# Reading the interface of a minibinder and a short-chain dehydrogenase

Our starting design is a 68-residue minibinder that lays one strand along the edge of its target's β-sheet, with a helix packed on either side. The target is a short-chain dehydrogenase from Amycolatopsis methanolica.

Target sequence: MINGSVDMARLKPVRDLDVETLRAVFETVVLAPVSLTRLMLPGMLERGSGALLYGFGSSAKNPEPVLAGGGAAQGSLRNDVLALRAAVAGTGVTAAGITIGALIRGSDAEKLFDASEEARRGFDPERVDPADLAEILWGMATTGEPAEQVVGV

Starting binder: MKRVVFLEPSLTEKEAEKYVEKVKKEPGIGKYDPKGDNPVLKEIEEKLVEKIEKSDIEEIVVAFAPEF

The predicted pose of the binder on its target:
């Protein structure tokens, strides 16, 4: 999680998730990033240069019953980014995903985790500095590899 | 003109479109939640801006969809 924007809609168990909550999560997690990408992509293709990098939490690949709304949306976005990568192959434009399975130092997610004795008791996540993420993102942009980068677990 | 564009998932599709219009007019602007200031995204953006200025790459778009 980059911003630490904890949306309570994403914290619902899968058995309690309603359609309206899922719709709201899809609006922000899927539709907004797809819209942004599609607005920026034509210019990148015209120039033959550019990078479109998508960041996910671990539930995009490893479903969690208590994060069902967020996981479903992130899985959809992950599939879209891999399809986009195939579609732009050979154009000079890079599309790639980064799965961030670590707490980003200074984020709201880190602060919430550190404030929760319950969370700390059962889990000791890796942590990553924003500067190190920037280096990783830059490497992906300049090399075009890998299709999916994982940070942490 | 070189750009680093960030999107965080607190924005709707329409809000993201407005952000794109602003970014295209003003180079180097990071993406925030309109209601807040995100120092993590700002730090990442600043580092990427430093790198892109010294490269042949014109634009990097980063769209994060974090969970929690």
């Amino acid at each position: 999680m980059i911003n630490g924007s904890v949306d309570m809609a994403r914290l619902k168990p899968v058995r309690d998730l309603d359609v309206e909550t899922l719709r709201a999560v899809f609006e922000t997690v899927v539709l907004a990033p797809v819209s942004l990408t599609r607005l920026m992509l034509p210019g990148m293709l015209e120039r033959g240069s550019g990078a479109l990098l998508y960041g996910f939490g671990s539930s995009a690949k490893n479903p969690e019953p208590v994060l069902a709304g967020g996981g479903a949306a992130q899985g959809s976005l992950r599939n879209d980014v891999l399809a986009l990568r195939a579609a732009v192959a050979g154009t000079g434009v890079t599309a790639a995903g980064i799965t961030i399975g670590a707490l980003i130092r200074g984020s709201d997610a880190e602060k919430l985790f550190d404030a929760s004795e319950e969370a700390r008791r059962g889990f000791d996540p890796e942590r990553v500095d924003p500067a190190d993420l920037a280096e990783i993102l830059w490497g992906m942009a300049t090399t075009g590899e890998p299709a999916e980068q994982v940070v942490g677990v | 003109m070189k750009r680093v564009v960030f999107l965080e998932p607190s924005l709707t599709e329409k809000e993201a479109e407005k952000y794109v219009e602003k970014v295209k007019k003003e180079p180097g602007i990071g993406k925030y939640d309109p209601k807040g200031d995100n120092p993590v995204l700002k730090e990442i953006e600043e580092k990427l801006v430093e790198k892109i200025e010294k490269s042949d790459i014109e634009e990097i778009v980063v769209a994060f969809a974090p969970e929690f």

The binder's edge strand pairs with target Ala51, Leu53 and Gly55. Its first helix lies against target Ala32, Leu36 and Leu39, while its second runs from target Pro130 to Trp138. All structures and outcomes here are computed predictions, not measurements, and real binding may differ.

Each design mutates the parent sequence, meaning the best binder so far. Residues belong to the binder unless marked as the target's.

## 1. Glu8Gly

Q: Loop residue Glu8 hydrogen-bonds to target Asn3. What happens without its side chain?

A: The mutation is expected to help and joins the parent sequence. Gly8 makes no lasting contact, but Lys24 now meets target Met40. A more flexible loop may let the binder settle better.

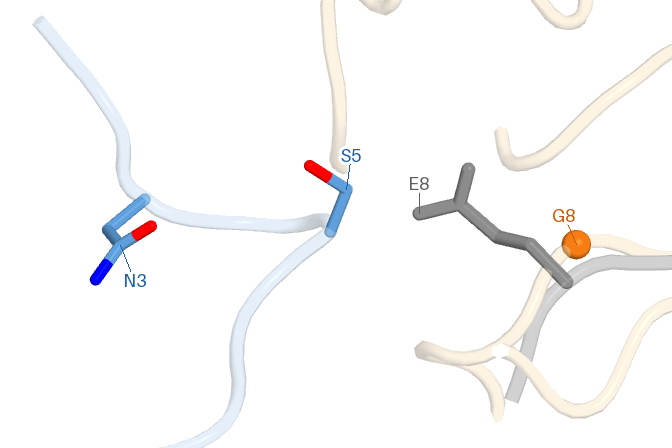
Glu8Gly, with the old side chain in gray, the new residue in orange, and target Asn3 and Ser5 in blue. Dashes in these pictures mark polar contacts in a single prediction; the discussion ignores those that don't recur across predictions.

## 2. Glu59Gly

Q: On the edge strand, Glu59 touches target Met40 and Met44 and forms a salt bridge with target Arg47. How does glycine compare?

A: The calculation disfavors it. Backbone pairing with target Ala51 survives, so the lost salt bridge and packing probably explain the cost.

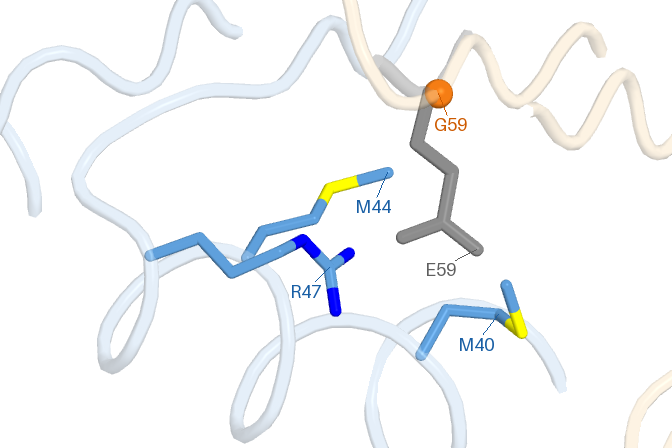
Glu59Gly beside target Met40, Met44 and Arg47.

## 3. Ile52Lys

Q: Ile52, in the second helix, rests against target Trp138. What does lysine do here?

A: It is expected to hurt badly. Lys52 still touches the ring, but likely brings a charge into a place better suited to hydrocarbon.

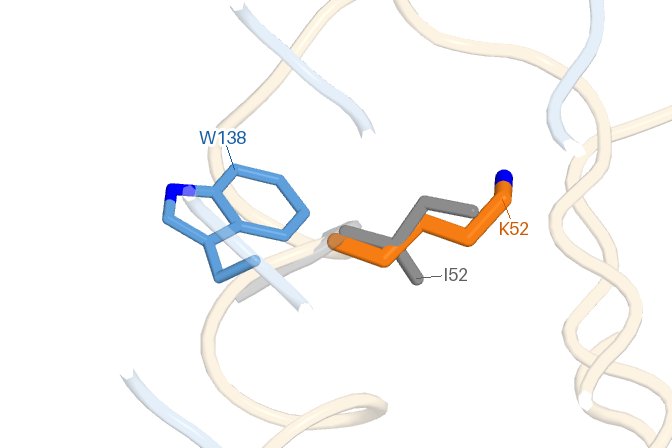
Ile52Lys beside target Trp138.

## 4. Val20Asn

Q: Val20, in the first helix, contacts target Leu36, Leu39 and Met40. What if it becomes asparagine?

A: This design is disfavored. Asn20 keeps no stable contact, the binder shifts, and Ala16 leaves target Ala32. A polar amide seems a poor match for this greasy patch.

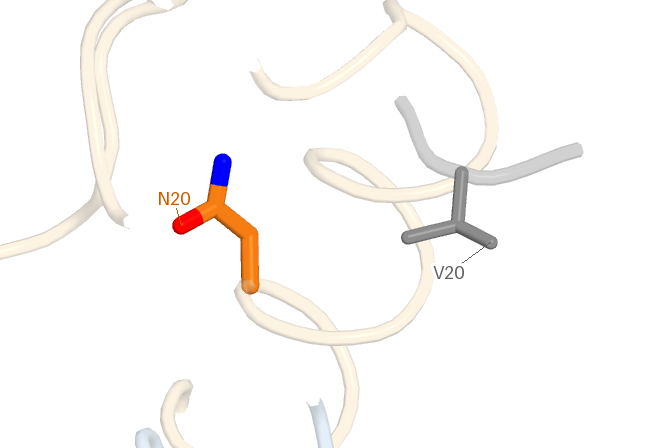
Val20Asn, with the old binder overlaid on the new pose.

## 5. Phe64Leu

Q: Phe64, on the edge strand, lies against target Gly55 and Ile100. How does leucine fare?

A: Little change is expected, and the parent sequence keeps Phe64. Leu64 retains only target Gly55, but new contacts elsewhere, including Val62 with target Leu53, may compensate.

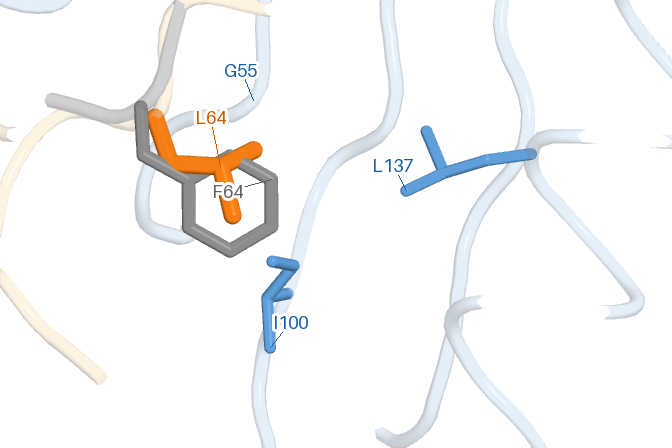
Phe64Leu with target Gly55, Ile100 and Leu137.

## 6. Ile60Thr+Glu67Asp+Phe68Trp

Q: Strand residue Ile60 contacts target Ala51, Trp138 and Ala141. In the tail, Glu67 touches target Gly57 and hydrogen-bonds to target Ser59, while Phe68 only grazes the surface. What comes of changing all three?

A: Together they are expected to hurt. Asp67 hydrogen-bonds to target Gln74 and Trp68 reaches target Ile100 and Ile104, but Thr60 makes little contact. Lost strand packing may outweigh the tail's gains, though no mutation is tested alone.

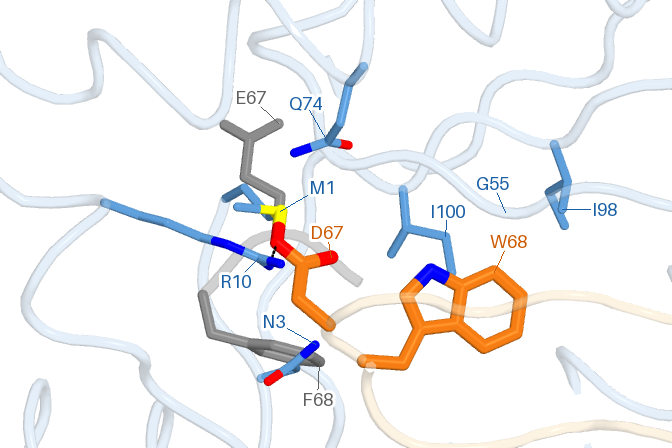
Phe68Trp and Glu67Asp near target Met1, Arg10, Gln74 and Ile100, with the old binder overlaid on the new pose.

## 7. Glu59Lys

Q: Glu59 pairs with target Arg47 and rests on two target methionines. Suppose the side chain stays long but turns positive?

A: Lysine is disfavored by the calculation. The backbone bond to target Ala51 holds, but Lys59 sits near the positive target Arg47, presumably trading attraction for repulsion.

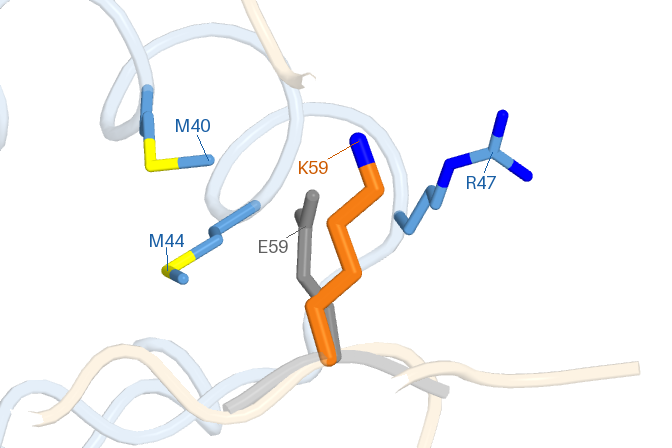
Glu59Lys beside target Met40, Met44 and Arg47.

## 8. Lys51Thr+Glu59Ile+Glu67Trp

Q: Lys51, in the second helix, forms a salt bridge with target Glu135, as Glu59 does with target Arg47. Glu67 hydrogen-bonds to target Ser59. What if all three become uncharged?

A: The calculation strongly disfavors this. Both salt bridges and that hydrogen bond vanish, and Ile59 loses backbone pairing with target Ala51. These losses plausibly add up, but we cannot apportion them.

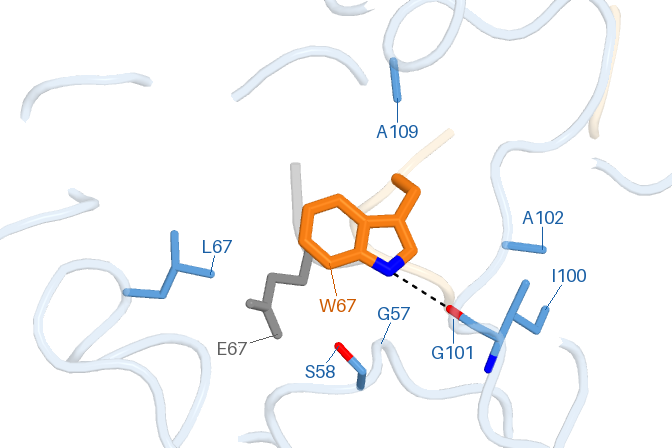
Glu67Trp near target Gly57, Ser58 and Ile100, with the old binder overlaid on the new pose.

## 9. Asn38Asp

Q: Asn38, in the loop before the second helix, has no consistent target partner. Does a negative charge matter here?

A: It is expected to help, and Asp38 is carried forward. It merely brushes target Asn3, Gly4 and Ser5, while farther away Phe64 reaches target Ile104 and the Ala65 backbone bonds to target Arg10. The local contacts offer no clear explanation.

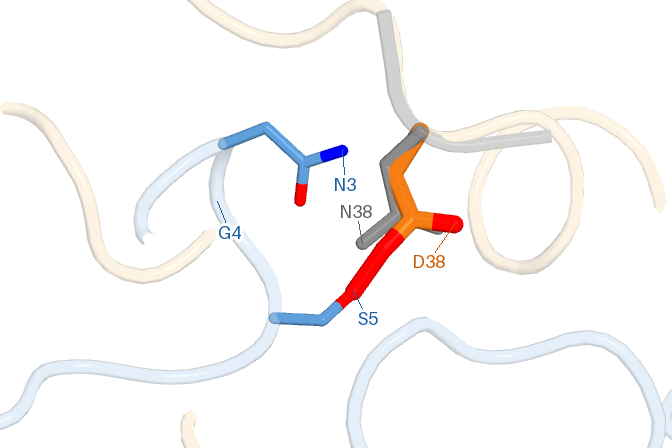
Asn38Asp near target Asn3, Gly4 and Ser5.

## 10. Ile57Phe

Q: Just before the edge strand, Ile57 touches target Trp138, Ala141 and Thr142. How does an aromatic ring compare?

A: Phenylalanine is favored and enters the parent sequence. It exchanges target Trp138 for target Gly50 and Ala51, keeping the other two. Packing toward the sheet may suit this design, though that need not mean a ring is required.

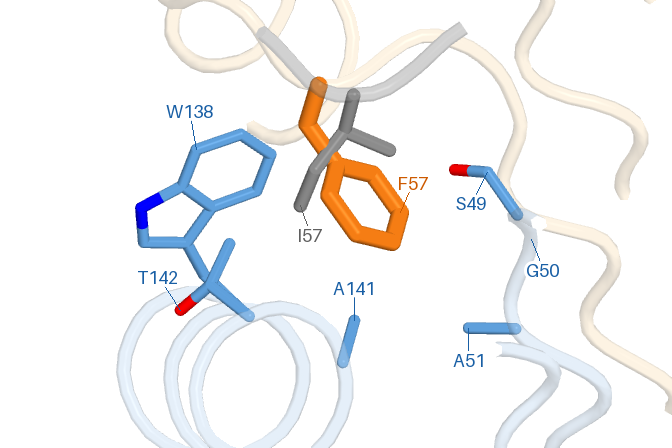
Ile57Phe among target Gly50, Ala51, Trp138, Ala141 and Thr142.

## 11. Ala63Ile

Q: Ala63, on the edge strand, faces target Pro33 and Tyr54. What does a larger hydrophobic side chain bring?

A: The mutation is expected to hurt substantially. Ile63 keeps the backbone pairing and adds target Leu36, yet Leu7 loses target Pro33. The extra bulk probably crowds a snug site.

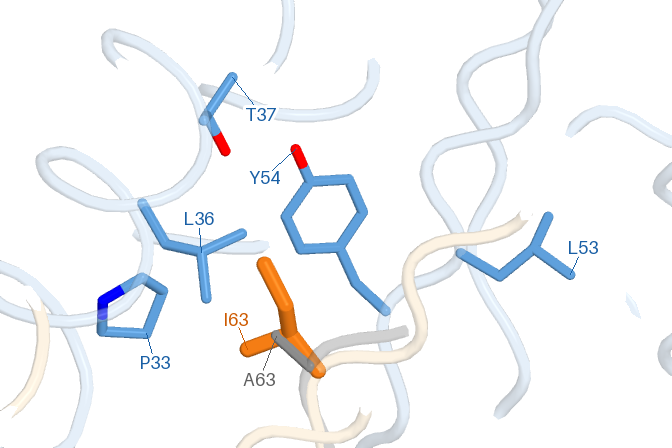
Ala63Ile among target Pro33, Leu36 and Tyr54.

## 12. Pro9Gly+Tyr19Phe+Glu67Pro

Q: Loop residue Pro9 skims target Arg10 and Thr28, and Tyr19 in the first helix has no regular contact. Glu67 now hydrogen-bonds to target Ser58 and Ser59. How does this combination fare?

A: The calculation favors it, so all three mutations are kept. Gly9 and Phe19 add no contacts. Pro67 sits against target Ile2 and Arg10, with a backbone bond to target Gln74, and Phe68 gains target Phe56. Proline may steady the tail, but the credit belongs to the set.

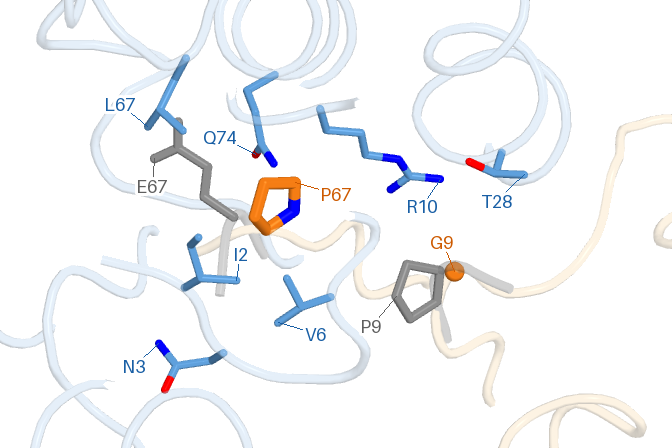
Glu67Pro and Pro9Gly with target Ile2, Arg10, Thr28 and Gln74.

## 13. Glu59Met+Ile60Asn+Pro66Phe

Q: Glu59 pairs with target Arg47, Ile60 touches target Trp138 and Ala141, and the backbone of tail residue Pro66 bonds to target Arg10. What follows from replacing them?

A: This design is heavily disfavored. The binder shifts: Met59 turns toward target Trp138, Asn60 takes over pairing with target Ala51, and Phe66 meets target Ile104. Val5 and Leu7 lose contacts. Reversing the strand's polar and nonpolar pattern may push it out of register, although Phe66 could contribute.

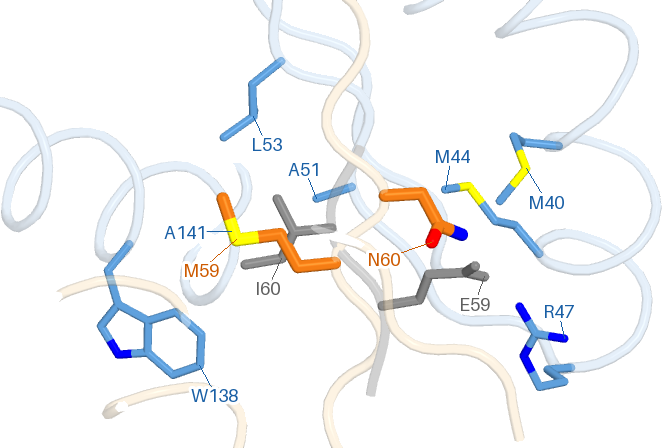
Glu59Met and Ile60Asn among target Met44, Arg47, Ala51 and Trp138.

## 14. Glu43Pro

Q: Glu43, in the second helix, leans on target Pro130. What does proline do in its place?

A: Proline is expected to hurt. That contact disappears, as does the one between Lys47 and target Ala131. Lacking a backbone amide hydrogen, proline likely disturbs the helix.

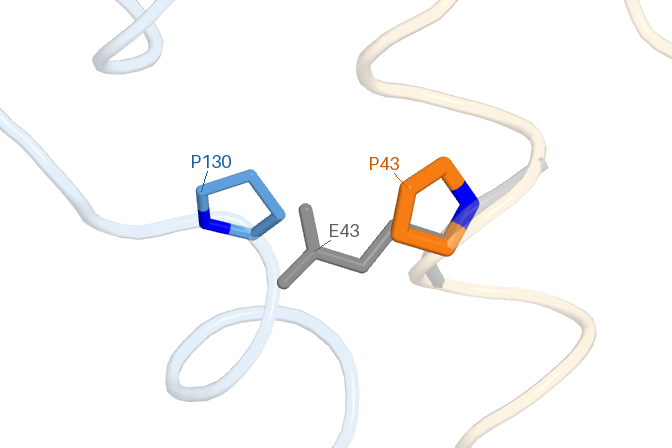
Glu43Pro near target Pro130.

## 15. Phe57Val

Q: Phe57 spans target Gly50, Ala51, Ala141 and Thr142. What if it shrinks to valine?

A: The calculation sees little difference, and Phe57 stays. Val57 touches target Trp138 while Ile60 regains target Ala51, suggesting that this corner can repack around different hydrophobic shapes.

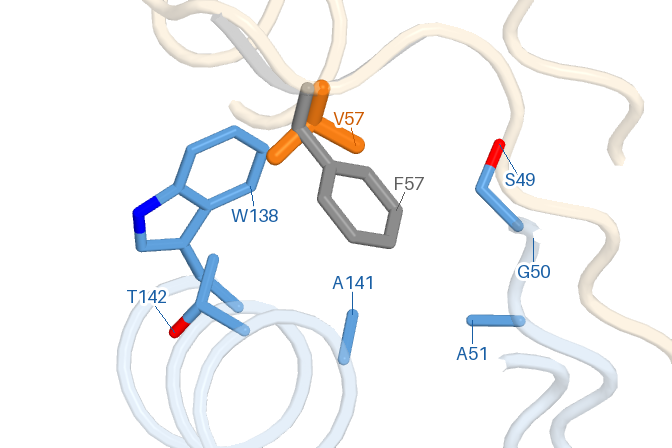
Phe57Val with target Gly50, Ala51, Trp138, Ala141 and Thr142.

## 16. Lys51Tyr

Q: Lys51 lies on target Trp138 and forms a salt bridge with target Glu135. How does tyrosine compare?

A: It is expected neither to help nor to hurt, so Lys51 remains. Tyr51 covers target Ala134, Glu135 and Trp138, and this packing may offset the missing salt bridge.

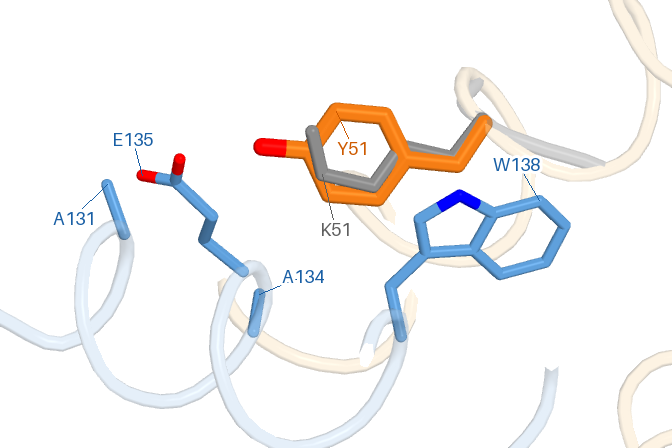
Lys51Tyr beside target Ala134, Glu135 and Trp138.

## 17. Asp38Gly+Leu48Asn+Phe68Ala

Q: Asp38 grazes target Gly4. Leu48, in the second helix, contacts target Ala134, Leu137 and Trp138, and Phe68 now contacts target Phe56, Gly57, Ile100 and Ile104. What do these mutations do together?

A: They are expected to hurt greatly. Gly38 has no stable contact, Asn48 scarcely reaches the target helix, and Ala68 moves to target Arg10 and Ser59. Losing two hydrophobic anchors is the likely cause, though their separate costs are unknown.

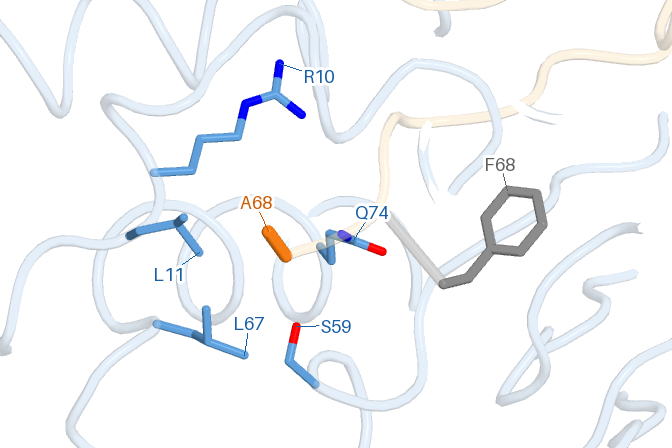
Phe68Ala near target Arg10, Ser59 and Gln74, with the old binder overlaid on the new pose.

## What the predictions favor

The best binder is design 12, which carries Glu8Gly+Pro9Gly+Tyr19Phe+Asn38Asp+Ile57Phe+Glu67Pro. The calculation strongly favors it over the start and predicts its interface with confidence.

Final binder: MKRVVFLGGSLTEKEAEKFVEKVKKEPGIGKYDPKGDDPVLKEIEEKLVEKIEKSDFEEIVVAFAPPF

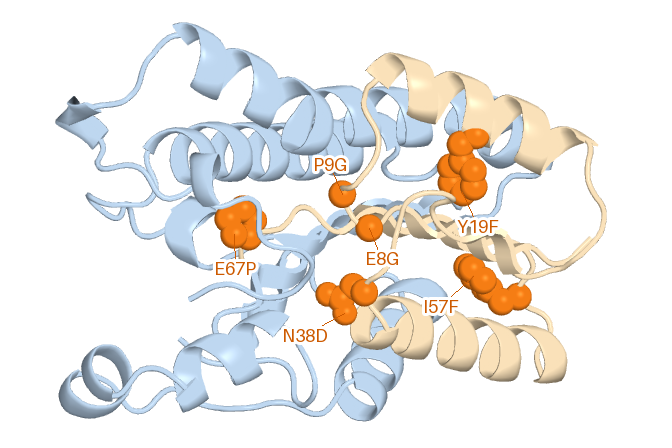
The final complex, with the target in pale blue, the binder in pale orange, and side chains that differ from the start as orange spheres.

The predictions favor a binder that extends the target's sheet with a closely fitted strand: acidic Glu59 beside target Arg47, hydrophobic Ile60 and Val61, and small Ala63. On either side they favor nonpolar packing, with Val20 on target Leu36 and Leu39, and Leu48 and Ile52 around target Trp138. In the preferred tail, Pro67 precedes a Phe68 that reaches target Ile100 and Ile104. The evidence for positions 48, 60, 67 and 68 comes from combined mutations, and for Val61 from contacts alone.

Glycine at 8 and aspartate at 38 are favored despite little direct contact. There is room for leucine at 64, valine at 57 or tyrosine at 51. The predictions argue against removing or reversing the charge at 59, adding bulk at 63, putting proline within the second helix, and placing polar or charged side chains in the hydrophobic patches.